Side-chain substitutions in a minibinder against RecX

A phenylalanine, with leucine, methionine and tyrosine for neighbours, lies at the heart of this site on the regulatory protein RecX from Bacteroidota. The target sequence may represent just one domain of the protein, and the binder is a helical miniprotein of 66 residues. All structures and binding outcomes described here are computed predictions, not measurements.

Target sequence: MKLANWGVEPEKAQTILEHLEDENFLSEKRFAKMYTTSKVNQNKWGKVRIELELMKRNIPEKYISEAINEIDEEKYLKNFNVLVSFKSKESLDLNPLIRKQKIIAFLISKGYEEDYIQQNFHI

Starting binder: MNLSIMQMDAALIQFREYVSENPNLPKEVIEEVRSIVKEIAEQLGDRADDDMKEDIQAIHELLEAQ

A model of the two together, with the target as the first chain:
């Protein structure tokens, strides 16, 4: 569901709560998808962190896997590269090896897979 | 309002997205969202994890930036 579907009365935040209380609106499956999309878009999180947070919320693994598998991979890579660029600029005064290690640690903390970092992080 | 933790979590995520996508909300809507989010934060109390707290803070910052 998109917030655009609330556009009939966009000034009414109460409508958001009414949509959430609909019997057919919120399920563990829909929550997993919505949570995943939001954290990719708003926080630029990687799949590992999203999976862990959904597990903490007792979401069944099948819904977590479905949500993770539906992530827009082009967007995911774009977010990854934005974070590399951001952290690289923040660390310009460091020794290049130390800077690389800090960038990798930062990407791990955002939840990116170690294999993904190896494949896509090029000095 | 009588929401489960999952419903409150979902509401915060959707309010954050809504406010982010609508930078020119009427003052009445801004005040309503601020009030609802404050009530959710109070109902969550210590049950709000760091992620939920980050969403709450982001909503307040987005609303103040309008």
């Amino acid at each position: 569901m998109k917030l655009a579907n609330w556009g009939v009365e966009p000034e009414k935040a109460q409508t958001i709560l009414e949509h959430l209380e609909d019997e057919n609106f919120l399920s563990e499956k829909r929550f997993a998808k919505m949570y995943t999309t939001s954290k990719v878009n708003q926080n630029k999180w990687g799949k590992v962190r999203i999976e862990l947070e959904l597990m903490k919320r007792n979401i069944p693994e099948k819904y977590i896997s479905e949500a993770i598998n539906e992530i827009d991979e082009e967007k995911y890579l774009k977010n990854f590269n934005v974070l590399v660029s951001f952290k690289s600029k923040e660390s310009l005064d460091l020794n290049p090896l130390i800077r690389k290690q800090k960038i990798i640690a930062f990407l791990i903390s955002k939840g990116y897979e170690e294999d993904y970092i190896q494949q896509n992080f090029h000095i | 309002m009588n929401l489960s933790i999952m419903q409150m979590d979902a509401a915060l995520i959707q309010f954050r997205e809504y406010v982010s996508e609508n930078p020119n909300l009427p003052k009445e809507v801004i005040e309503e969202v601020r009030s609802i989010v404050k009530e959710i934060a109070e109902q969550l109390g210590d049950r709000a994890d760091d992620d939920m707290k980050e969403d709450i803070q982001a909503i307040h910052e987005l609303l103040e930036a309008q």

The phenylalanine is target Phe31, and the binder's first helix covers it with Met6, Asp9 and Ala10. To one side, the first and second helices meet a largely nonpolar stretch of the target that includes Ala13, Ile16 and Leu17. To the other, the third helix presents acidic side chains to a charged region containing target Lys39, Glu53 and Arg57. Each variant carries one substitution in the binder and is compared with the running best, initially the starting design.

Ala11→Val, in the first helix, leaves the modelled interface about the same. Alanine only grazes target Leu17 and Leu20, whereas valine packs against both. Meanwhile, binder Tyr18 loses its hydrogen bond to the backbone of target Pro10, which may offset the added packing. The running best keeps alanine.

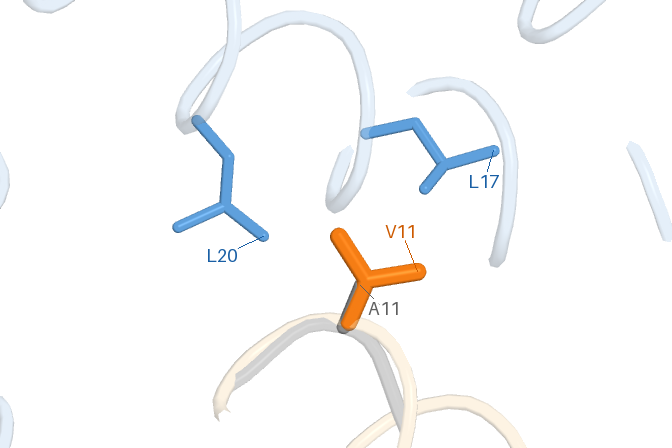
Ala11→Val beside target Leu17 and Leu20, with the old side chain in gray, the new one in orange and target residues in blue. Dashes in these pictures mark polar contacts in a single prediction; the discussion ignores those that don't recur across predictions.

With Ala10→Asn, the modelled interface deteriorates sharply. Alanine sits on the first helix against target Phe31 and Met34, and the asparagine variant cannot be placed on the target with confidence. A larger, polar amide probably finds neither room nor hydrogen-bond partners on this nonpolar surface. Alanine stays.

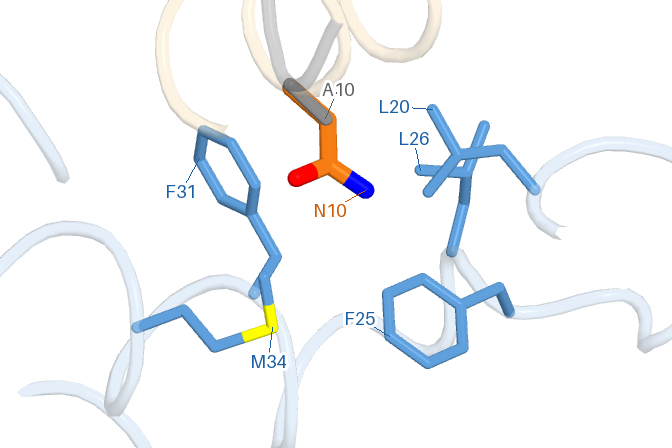
Ala10→Asn with target Leu20, Phe25, Leu26, Phe31 and Met34.

Ile13→Phe also brings a large deterioration in the modelled interface. Isoleucine, a turn further along the helix, rests on target Tyr35, while phenylalanine yields no reliable pose. Both are hydrophobic, so the likely difficulty is the size and shape of the ring. The substitution is dropped.

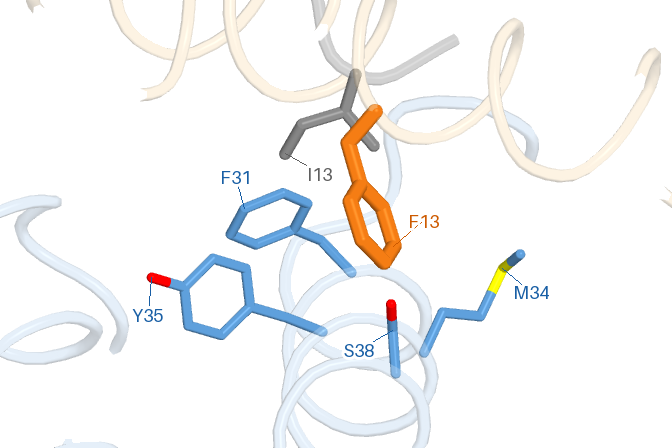
Ile13→Phe with target Phe31, Met34, Tyr35 and Ser38.

Under Glu32→Leu, in the second helix, the modelled interface deteriorates severely. Glutamate lies against target Ala13, and with leucine the binder's placement becomes uncertain. That contact alone does not explain the result, though a polar group may suit this spot near the start of a target helix. Glutamate is retained.

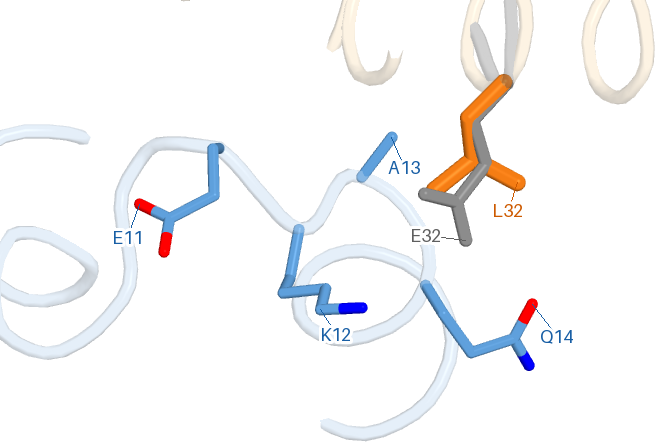
Glu32→Leu, with the variant laid onto the earlier design's pose, beside target Glu11, Lys12, Ala13 and Gln14.

Asp9→Gly makes the modelled interface deteriorate greatly. This first-helix aspartate packs against target Phe31 and forms a salt bridge with target Arg57. Glycine can do neither, and no dependable pose emerges. The missing side chain and glycine's tendency to loosen helices could both contribute. The running best is unchanged.

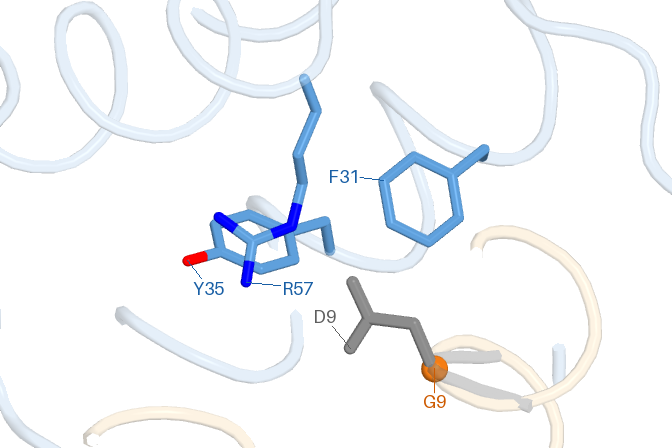
Asp9→Gly with target Phe31, Tyr35 and Arg57.

For Gln7→Met, the result is a steep deterioration of the modelled interface. Glutamine, early in the first helix, leans on target Leu26, while the methionine variant has no convincing position on the target. The side chains are similar in length, which suggests that the polar amide matters. Glutamine remains.

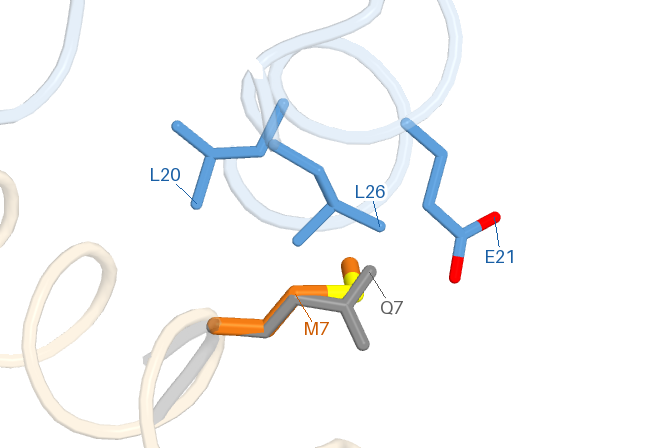
Gln7→Met with target Leu20, Glu21 and Leu26.

Met52→Gln, in the third helix, makes little difference to the modelled interface. Either residue only brushes target Arg57, consistent with a peripheral position. Binder Gln7 gains a hydrogen bond to the backbone of target Leu20, without an overall benefit. Methionine is kept.

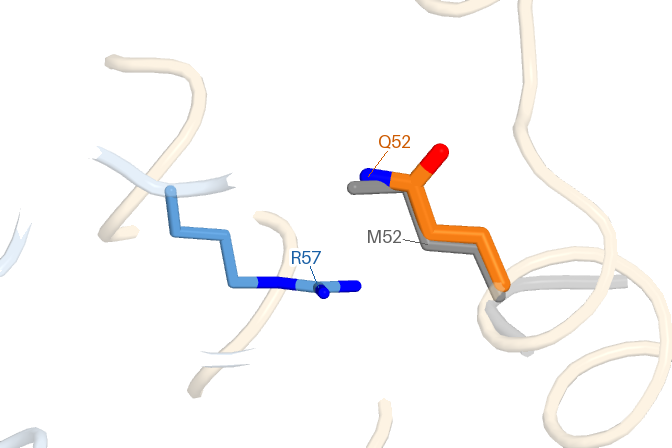
Met52→Gln near target Arg57.

With Gln14→Val, the modelled interface improves greatly. Glutamine sits midway along the first helix, against target Trp6, Ile16 and Met34. Valine packs on target Leu3, Trp6 and Ile16, and a compact hydrocarbon probably suits this pocket better than an amide that is costly to bury. Elsewhere, binder Gln7 hydrogen-bonds to the backbone of target Leu20, binder Ile13 reaches target Met34, and binder Glu17 meets target Met1. This variant becomes the running best.

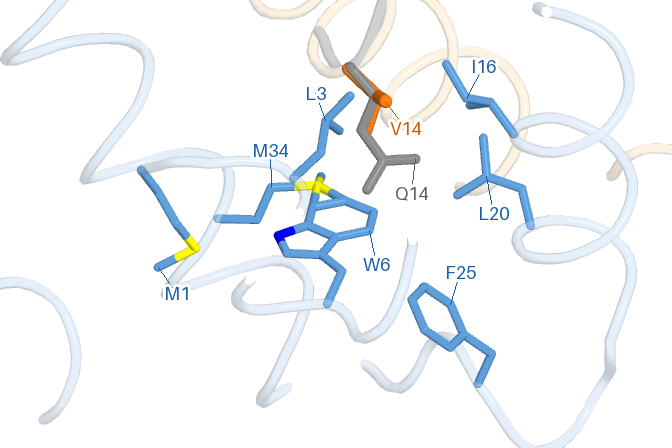
Gln14→Val among target Met1, Leu3, Trp6, Ile16, Leu20, Phe25 and Met34.

The modelled interface holds steady after Glu21→Asn, at the end of the binder's first helix. Glutamate skims target Met1, Lys2 and Leu3, while asparagine hydrogen-bonds to the Met1 backbone. Binder Glu17 shifts its packing from target Met1 to Gln42. A hydrogen bond at a chain end, where water probably competes, may be worth little. The substitution is not adopted.

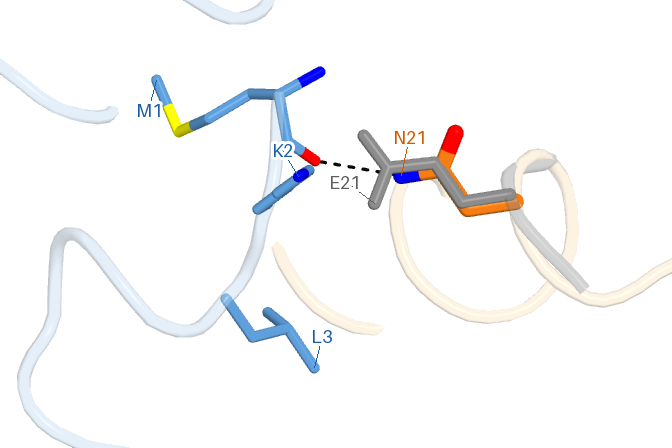
Binder Glu21→Asn with target Met1, Lys2 and Leu3.

Arg16→Gln causes the modelled interface to deteriorate. This first-helix arginine hydrogen-bonds to target Asn43, despite lying near the like charge of target Lys39. The shorter glutamine makes only glancing contact with target Gln42 and Asn43, and binder Glu17 loses its packing on target Met1. Arginine's reach and hydrogen bond seem to outweigh any repulsion, and it stays.

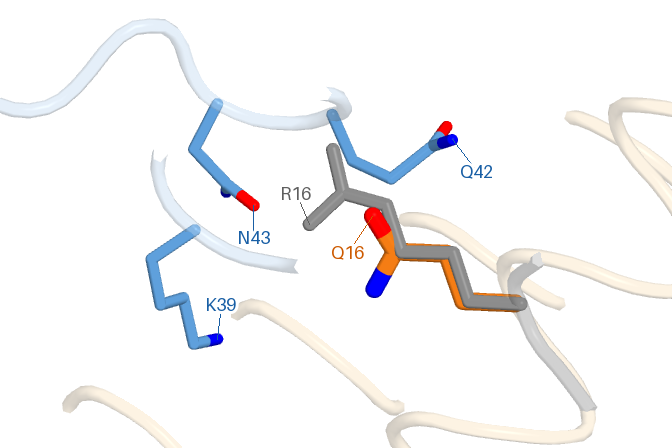
Arg16→Gln with target Lys39, Gln42 and Asn43.

On making Asp51→Ala, in the third helix, the modelled interface improves. Aspartate hydrogen-bonds to target Tyr35, forms salt bridges with target Lys39 and Arg57, and packs on target Trp45, but it also lies close to the negative charge of target Glu53. Alanine keeps only the Trp45 contact, and binder Ile13 comes away from target Phe31. Repulsion from Glu53 and the cost of stripping water from a carboxylate may exceed what the polar contacts provide. Alanine joins Val14 in the running best.

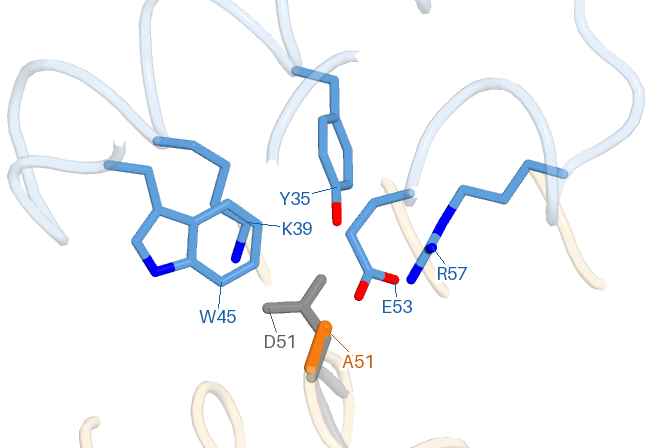
Asp51→Ala with target Tyr35, Lys39, Trp45, Glu53 and Arg57.

With Ile13→Thr, the modelled interface deteriorates. Binder Ile13 now packs on target Met34, Tyr35 and Lys39, of which threonine retains just Met34. Binder Glu17 and Ser20 gain hydrogen bonds to target Gln42, while binder Glu54 loses its bond to target Asn43. Together with the phenylalanine result, this suggests a space suited to a medium-sized aliphatic side chain. Isoleucine is retained.

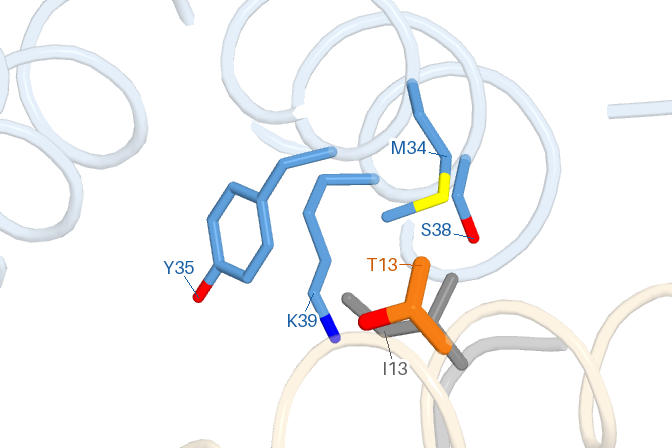
Ile13→Thr with target Met34, Tyr35, Ser38 and Lys39.

Val33→Ala, in the second helix, produces a large deterioration in the modelled interface. Both residues make only marginal contact with target Ala13, and binder Glu54 even gains a salt bridge to target Arg49. The contacts do not account for the outcome, although valine may support the packing of the binder's own helices. It remains in place.

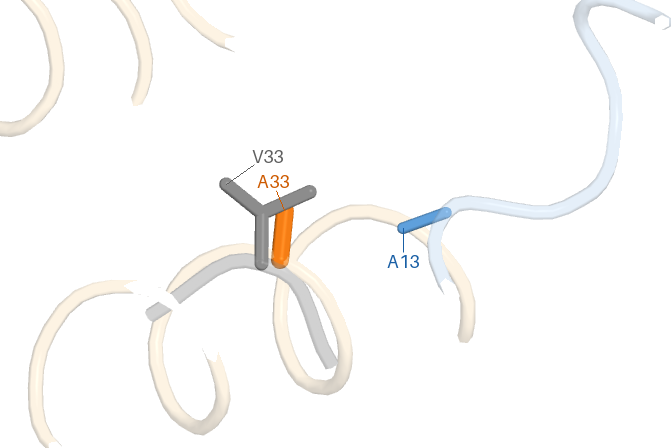
Val33→Ala near target Ala13.

Glu17→Phe leaves the modelled interface essentially level. From the first helix, glutamate lightly touches target Met1, Lys2, Leu3 and Gln42, whereas the ring packs against Met1, Lys2 and Leu3. Covering the target's amino terminus apparently adds little, and the variant is set aside.

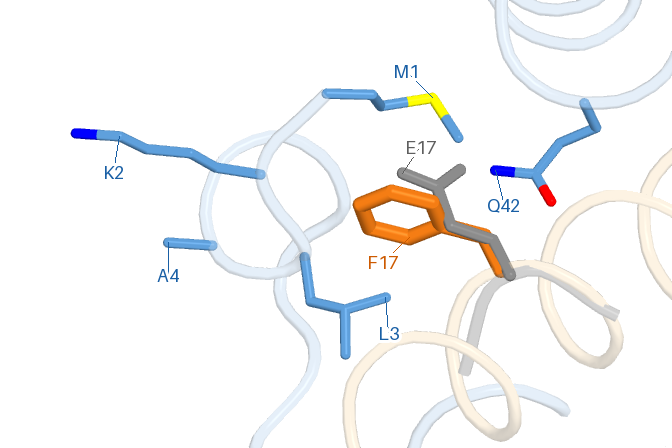
Glu17→Phe with target Met1, Lys2, Leu3, Ala4 and Gln42.

After Ala51→Glu, the modelled interface deteriorates. Glutamate keeps alanine's contact with target Trp45 and adds a salt bridge to target Arg49, but it presses against the like-charged target Glu53. Binder Met6 and Gln7 gain packing on target Glu28 and Leu26, respectively, and binder Glu54 loses its hydrogen bond to target Asn43. Both acids fare worse than alanine here, supporting the inference that negative charge beside Glu53 is unfavorable. Alanine stays.

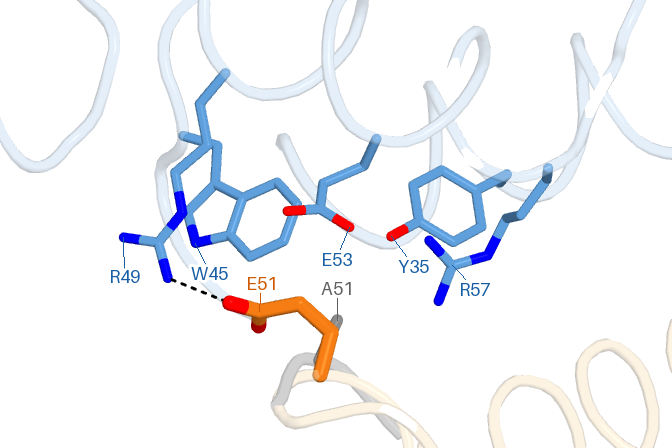
Ala51→Glu with target Tyr35, Trp45, Arg49, Glu53 and Arg57.

Glu21→Ile has no appreciable effect on the modelled interface. Where the binder's glutamate brushes the target's first residues, isoleucine just reaches target Leu3, and binder Met6 gains packing on target Glu28. Acidic, neutral polar and hydrophobic residues all perform alike at position 21, which appears to be a tolerant edge. The running best keeps glutamate.

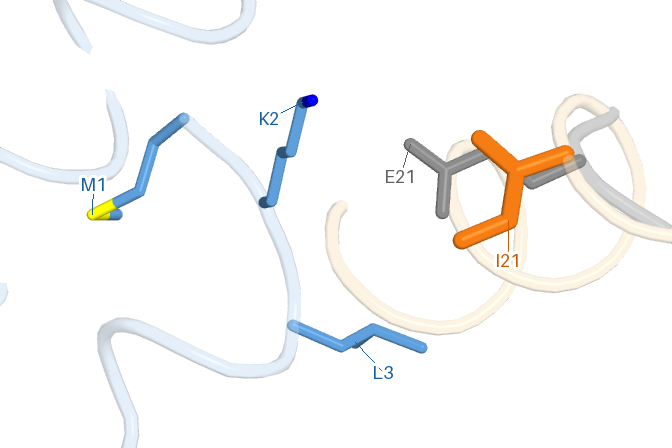
Binder Glu21→Ile with target Met1, Lys2 and Leu3.

With Gln7→Phe, the modelled interface deteriorates sharply. The ring packs on target Leu17, Leu20, Glu21 and Leu26, but glutamine's hydrogen bond to the Leu20 backbone is gone. Binder Met1 also loses contact with target Leu17, as does binder Leu3 with target Glu21. Methionine and phenylalanine both lack the amide, so its hydrogen bonding probably matters more here than added nonpolar surface. Glutamine is kept.

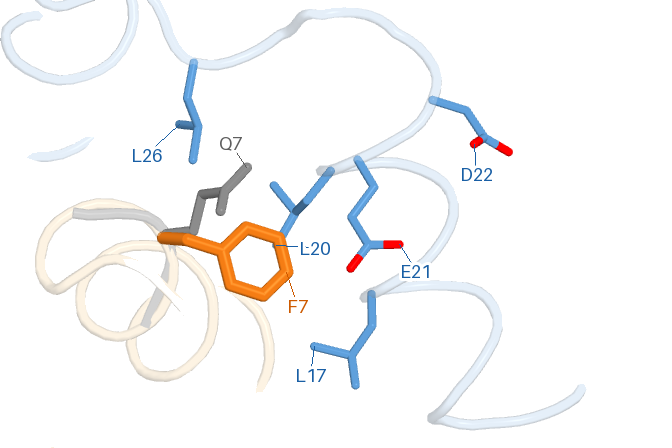
Gln7→Phe with target Leu17, Leu20, Glu21, Asp22 and Leu26.

Asp9→Glu improves the modelled interface. Glutamate preserves aspartate's contact with target Phe31 and its salt bridge to target Arg57, while adding packing against Tyr35 and Arg57 itself. Binder Gln7 settles onto target Leu26, and binder Met1 leaves target Leu17. The extra methylene probably lets the side chain cover the aromatic surface while still pairing its charge. The substitution is carried forward.

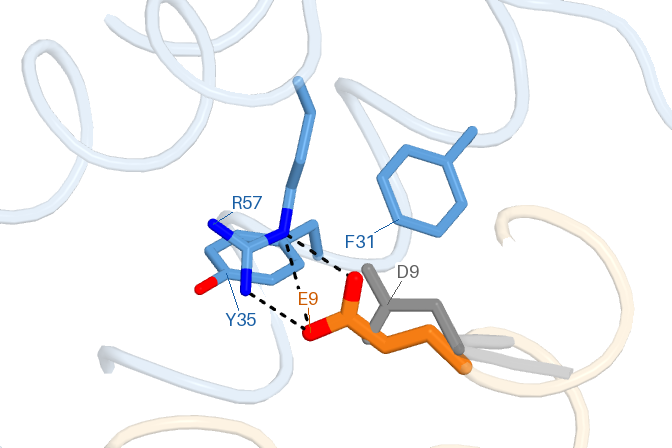
Asp9→Glu with target Phe31, Tyr35 and Arg57.

The best design overall carries Asp9→Glu/Gln14→Val/Asp51→Ala. Its modelled interface is confidently predicted and greatly improved over the start, with the largest step coming from Val14.

Final binder: MNLSIMQMEAALIVFREYVSENPNLPKEVIEEVRSIVKEIAEQLGDRADDAMKEDIQAIHELLEAQ

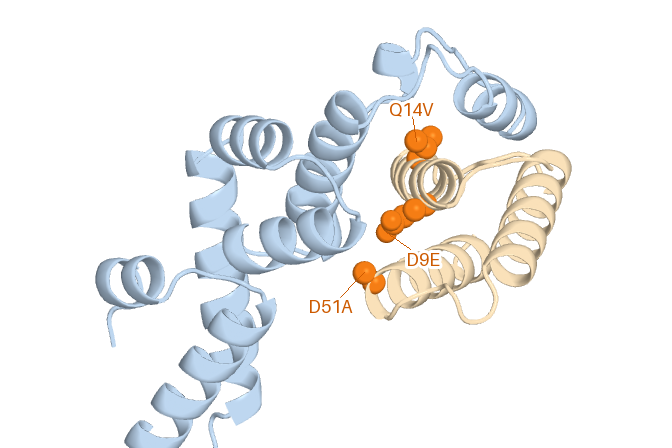
The whole final complex, with the target in pale blue, the binder in pale orange and the side chains that differ from the start as orange spheres.

Against this target, the predictions favor a first helix with closely fitted nonpolar side chains: a small alanine at binder position 10 against target Phe31 and Met34, isoleucine at 13 against target Met34 and Tyr35, and valine at 14 against target Leu3, Ile16 and Met34. Binder Met6, Phe15, Tyr18 and Ile36 extend this packing, although none is tested by substitution.

Around that core, the predictions favor glutamine at binder position 7 for the backbone of target Leu20, glutamate at 9 for target Arg57, and arginine at 16 for target Asn43. In the second helix they favor keeping Glu32, which in the final model hydrogen-bonds to the backbone of target Ala13 and Gln14, and Val33, whose role is unexplained. Position 51 does best with a small, uncharged side chain against target Trp45, while binder Asp49, Glu54 and Asp55 pair with target Arg57, Arg49 and Lys39, respectively.

The substitutions tried at binder positions 11, 17, 21 and 52 make little predicted difference. The predictions favor avoiding hydrophobic replacements at 7 and 32, glycine at 9, polar side chains at 10, 13 and 14, a bulky ring at 13, shorter side chains at 16 and 33, and an acid at 51 beside target Glu53, even when it can form a salt bridge.